# Side-chain preferences of a minibinder against dihydroneopterin aldolase

The binder covers a largely hydrophobic face of one helix in dihydroneopterin aldolase from Enterobacteriaceae, along with an adjacent strand and lysine-bearing loops. It is a 90-residue minibinder that meets this surface mainly through its first two helices.

Target sequence: MDILFIKKLTILSYIGIYEWEKKHLQKITIDIKIRINNTKKNKNNTKKFINYINIVNTIMLFMKNKHFYLIEDVAEKIATMLIKKFQLSWLQLKISKPSAIPQAKNVSYLITRKYTNINNIYNYNLSKIKK

Starting binder sequence: DPSADEIAKKIIDAVVKQSKIDPILGALLAKFLISNVIEELDEEGRKKEAKELGKILAKLARKNPNLSPDQAEDIAQSVAKALDRIDENN

All structures here are computational predictions, and every outcome comes from evaluating their interfaces, not from measurement. Each design is built on the best design so far and compared with it. Mutated positions always belong to the binder.

## The contact helices and their ends

K10->I/I21->K/F32->S is a far poorer predicted binder than the starting design, and no reliable complex is modelled. Originally, K10 hydrogen-bonds to target N54, I21 rests against target K64, and F32 lies among target I6, L9, Y52 and V56. Serine probably leaves that hydrophobic site unfilled, and the new lysine may repel target K64, but the effects cannot be separated.

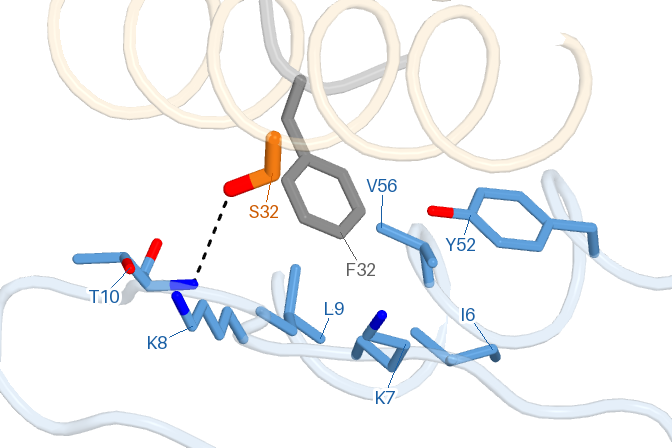
F32->S near target I6, L9, Y52 and V56, with the old side chain in gray, the new one in orange and target residues in blue. Only one of the repeated predictions is pictured each time, with dashes for its possible hydrogen bonds; a bond that most other predictions lack is treated as absent in the text.

L25->W/R85->K is predicted to bind more tightly and becomes the best design so far. At the start of helix 2, L25 touches target L12 and K64, whereas tryptophan reaches I11, M60, M63 and K64. Binder Q18 also trades its contact with target M60 for packing on L61 and hydrogen bonds to N57. Position 85 makes no lasting contact in either form, so the likelier cause is the broad indole ring covering more nonpolar surface.

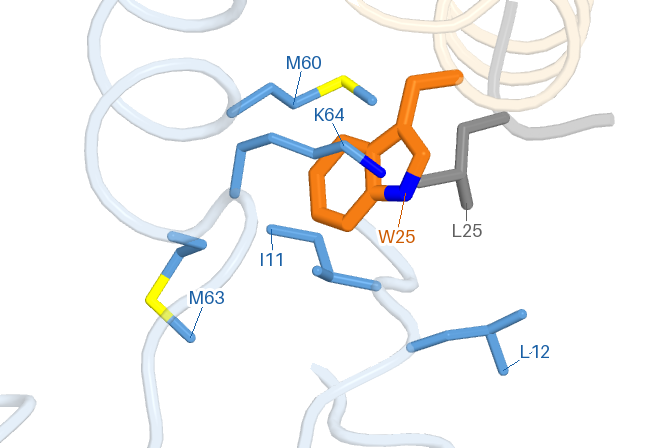
L25->W beside target I11, L12, M60, M63 and K64.

S3->Y/R46->T gives a predicted loss and is not kept. Tyrosine meets only target T46, as serine already does. Binder R46 packs against target N44 and hydrogen-bonds to its backbone, and the shorter threonine keeps neither interaction. Binder Q18 also loses its bond to the target N57 backbone. These missing polar contacts may account for the result.

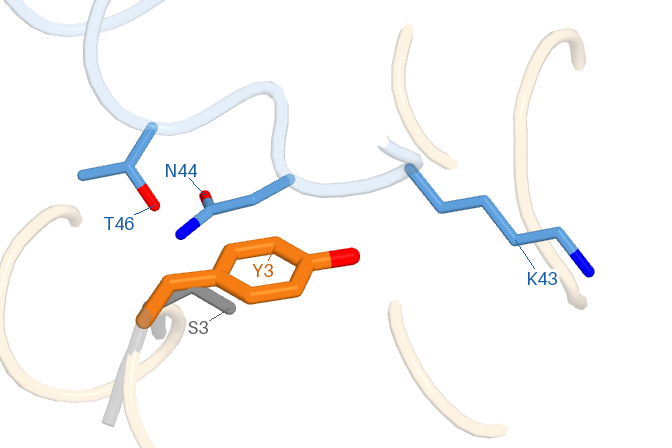
S3->Y near target K43, N44 and T46.

## The central patch and its flanks

With F32->Y/L33->W, the design is far inferior by the score and has no dependable docked structure. These neighbours in helix 2 both lie against target Y52 and V56, with F32 also reaching the strand and L33 reaching I53. Enlarging both may overcrowd a closely fitted patch.

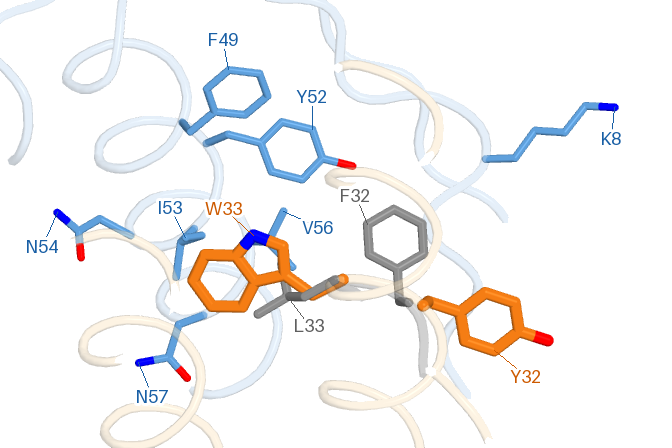
F32->Y/L33->W laid onto the earlier design's pose, near target K8, Y52, I53, V56 and N57.

K10->S/Q18->M is a better predicted binder, and both mutations are carried forward. In helix 1, serine only grazes target I50, I53 and N54, giving up the lysine's packing and hydrogen bond. Methionine forfeits the glutamine's bonds to target N57 but lies against M60 as well as L61. Hydrophobic coverage here plausibly outweighs the lost polar contacts, although removing a positive charge near a lysine-rich target could also help.

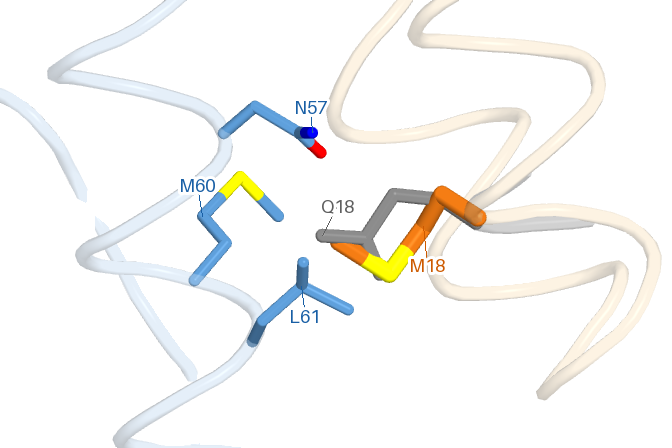
Q18->M beside target N57, M60 and L61.

L33->F/V37->F is predicted to bind more weakly and is set aside. F33 keeps the leucine's partners, target Y52, I53 and V56, while F37 adds I53 to the valine's F49 and Y52. Binder N36, however, loses its contact with target Y52. Two rigid rings a helical turn apart may fit less comfortably than the smaller aliphatic side chains.

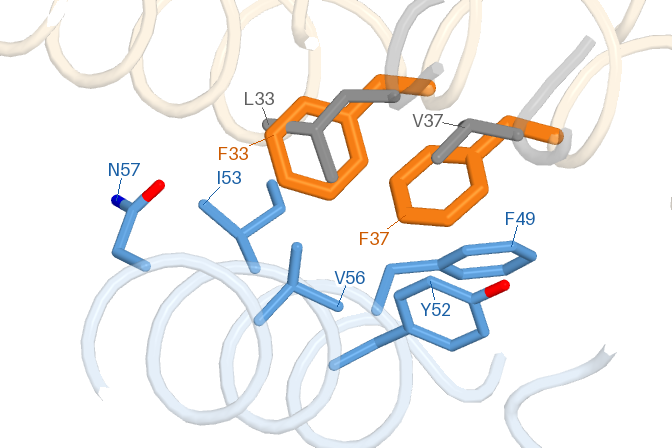
L33->F/V37->F against target F49, Y52, I53, V56 and N57.

E6->F/I21->V/E40->N is also inferior by the score. E6 sits against target T46, while phenylalanine merely brushes T46 and I50. Valine preserves the contact of I21 with target K64. N40 still touches target F49 but cannot form the glutamate's salt bridge with K48. That missing charge pair is a plausible cause, despite a new hydrogen bond from binder N36 to target Y52.

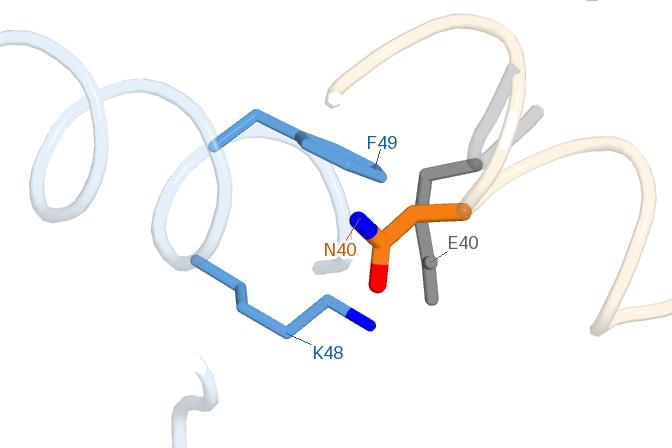
E40->N beside target K48 and F49.

## Helix 2 across the target strand and helix

W25->V/L33->Y produces a large predicted loss, with no trustworthy placement on the target. Valine is probably too small to span target I11, M60, M63 and K64 as tryptophan does. Tyrosine, meanwhile, puts a ring and a hydroxyl where leucine fits against target Y52, I53 and V56. Either change could be responsible.

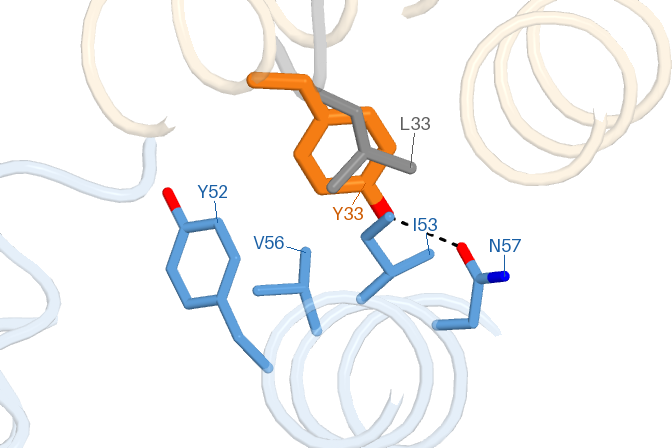
L33->Y near target Y52, I53, V56 and N57.

I7->L/S10->M/F32->M is predicted to bind much more weakly, although a complex is still modelled. L7 keeps target F49 but loses T46, and M10 settles against target I50. M32 retains target L9 and shifts toward T10 and M60, leaving I6, K8, Y52 and V56. Binder L28 gains a contact with target L12, and binder N36 a hydrogen bond to target Y52. These apparently do not compensate, which suggests that a flexible chain replaces the phenyl ring poorly.

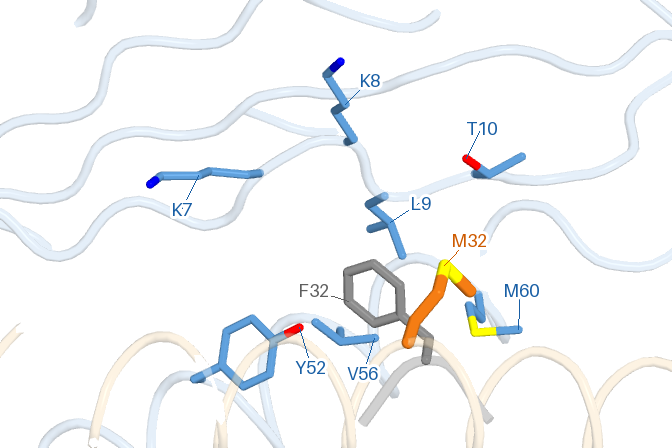
F32->M among target K8, L9, T10, Y52, V56 and M60.

For I7->Y/F32->Y, the predicted loss is again large. Y7 retains target T46 and F49, and binder S3 gains a hydrogen bond to target T46. Y32 keeps most of the phenylalanine's partners and adds hydrogen bonds to target Y52 and the K7 backbone. The contacts do not explain this outcome, though burying a hydroxyl may cost more than its bonds return.

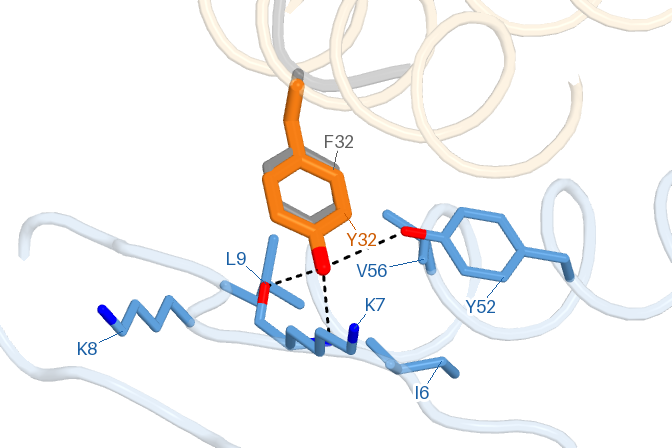
F32->Y among target I6, K7, K8, L9, Y52 and V56.

L29->K/E40->P is a much poorer predicted binder, and its position on the target is uncertain. L29 normally lies against target N57 and M60, where a lysine would risk burying a charge. Proline removes the carboxylate that pairs with target K48 and, lacking a backbone NH, may distort helix 2.

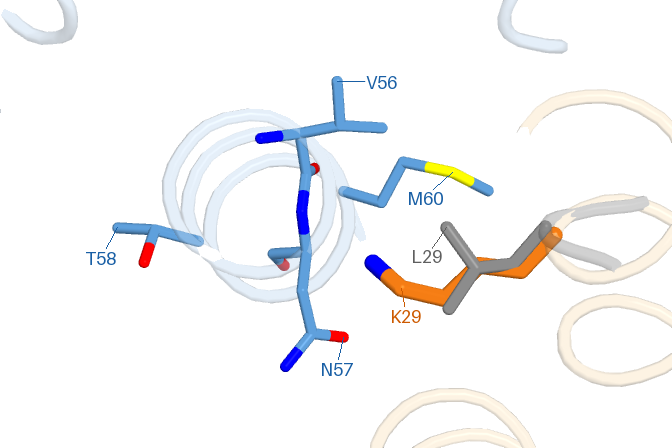
L29->K laid onto the earlier design's pose, near target V56, N57, T58 and M60.

A14->E/F32->M/V37->T ranks as far inferior by the score and yields no convincing complex. Glutamate adds bulk and charge where alanine just reaches target I53 and N57. Methionine again removes the ring at position 32, and threonine brings a hydroxyl to the valine's site on target F49 and Y52. Each could weaken the hydrophobic centre of the interface.

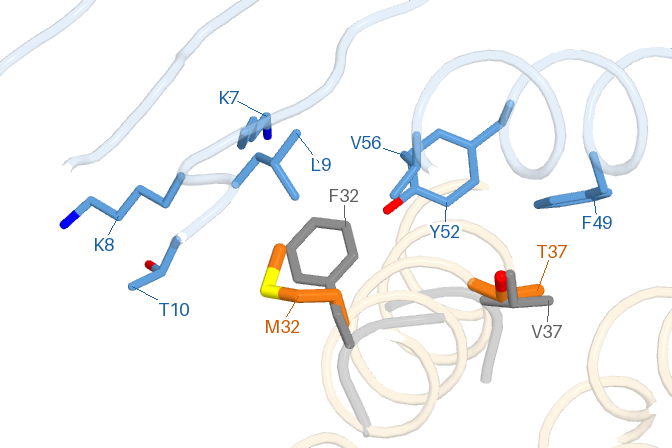
F32->M/V37->T near target K8, L9, F49, Y52 and V56.

M18->I/L33->W/V37->H is predicted to bind far more weakly, and no arrangement is modelled with confidence. Isoleucine shortens the side chain that spans target M60 and L61. Tryptophan and histidine put a bulky ring and a polar ring into aliphatic sites around target Y52. Every design with an aromatic residue at position 33 fares worse, consistent with limited room, though each carries other mutations.

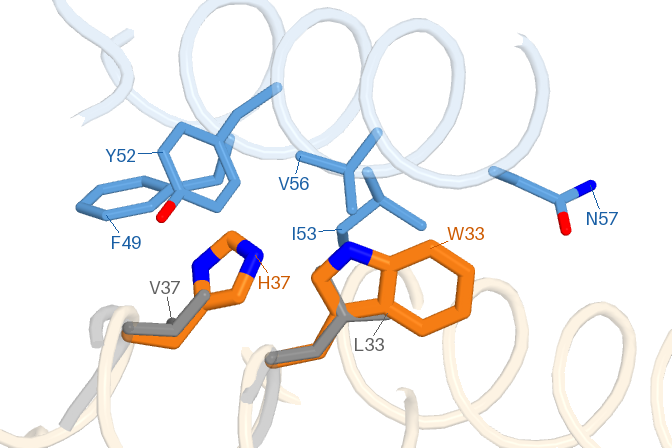
L33->W/V37->H laid onto the earlier design's pose, near target F49, Y52, I53, V56 and N57.

## The target F49 and L61 patches and the binder's outer faces

V37->W/E40->W brings a large predicted loss and no credible binding mode. Both original residues touch target F49, so two indole rings probably compete for space there. Tryptophan also cannot replace the salt bridge to target K48.

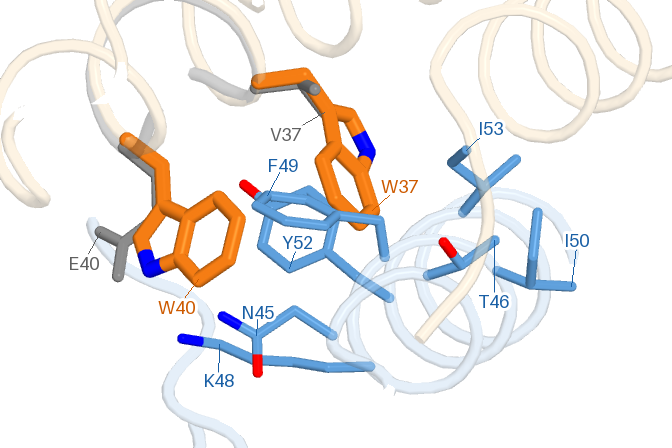
V37->W/E40->W laid onto the earlier design's pose, near target K48, F49, I50, Y52 and I53.

M18->I/E40->D is a far poorer predicted binder, despite the conservative chemistry. I18 keeps target L61 but loses M60. D40 retains the negative charge and the contact with target F49, yet no longer pairs with K48. Binder N36 gains a hydrogen bond to target Y52, apparently without making up the difference. Both new side chains are shorter, suggesting that reach matters at one or both positions.

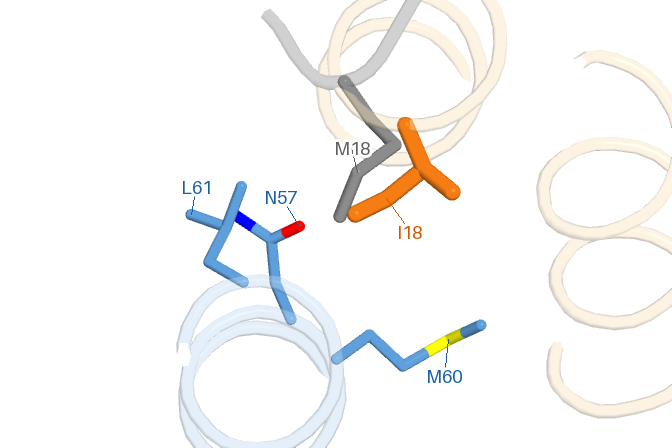
M18->I beside target N57, M60 and L61.

I21->V/K31->D/V37->I gives a predicted gain and replaces the best design so far. V21 maintains the contact with target K64, and position 31 has no stable partner before or after. I37 holds target F49 and Y52 and extends to I53. Phenylalanine also reaches I53 in an earlier, poorer design, so the advantage may lie in filling the space with just one extra carbon. D31 could also suit the target's positive charge at a distance, and no mutation is isolated.

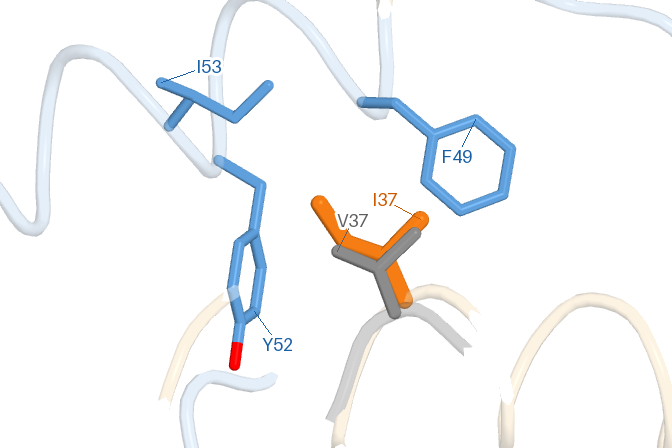
V37->I against target F49, Y52 and I53.

D5->Q/K48->A/E88->K is about level by the score and is not adopted. These binder positions, in helices 1, 3 and 4, make no persistent contact with the target in either form, which fits the lack of change.

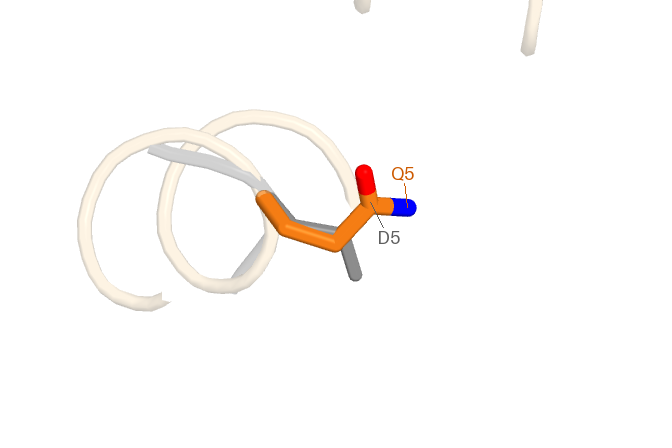
D5->Q, with no target residue close enough to be drawn.

## The assembled interface

The best design overall carries K10->S/Q18->M/I21->V/L25->W/K31->D/V37->I/R85->K. It is far superior to the starting design by the score, and its interface is predicted with confidence.

Final binder sequence: DPSADEIAKSIIDAVVKMSKVDPIWGALLADFLISNIIEELDEEGRKKEAKELGKILAKLARKNPNLSPDQAEDIAQSVAKALDKIDENN

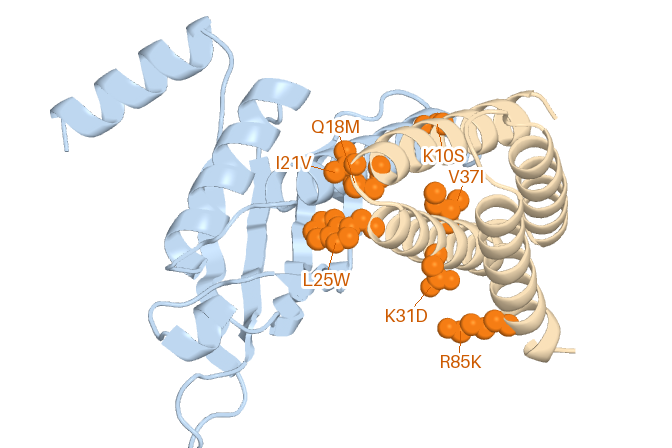
The whole final complex, with the target in pale blue, the binder in pale orange and side chains that differ from the start as orange spheres.

Because mutations are always combined, preferences at single positions remain inferences. The predictions favor a hydrophobic stripe on binder helix 2, with each side chain sized to its site. Phenylalanine at 32 joins the target strand to Y52 and V56, while leucine at 33 and isoleucine at 37 cover the target helix from F49 to V56. Around target M60, the preferred binder residues are a broad tryptophan at 25, leucine at 29 and a long, flexible methionine at 18. Binder I7 and I11 add aliphatic packing from helix 1, where position 10 can be small.

At the rim, the predictions favor a full-length glutamate at binder position 40 to reach target K48. The final model also retains salt bridges from binder E44 to target K48 and from binder D22 to target K64, along with binder R46 against target N44. The changes to avoid, on these predictions, are replacing F32, putting rings at 33 or 37, introducing polar groups into the hydrophobic stripe, and shortening the side chains at 18, 25 or 40.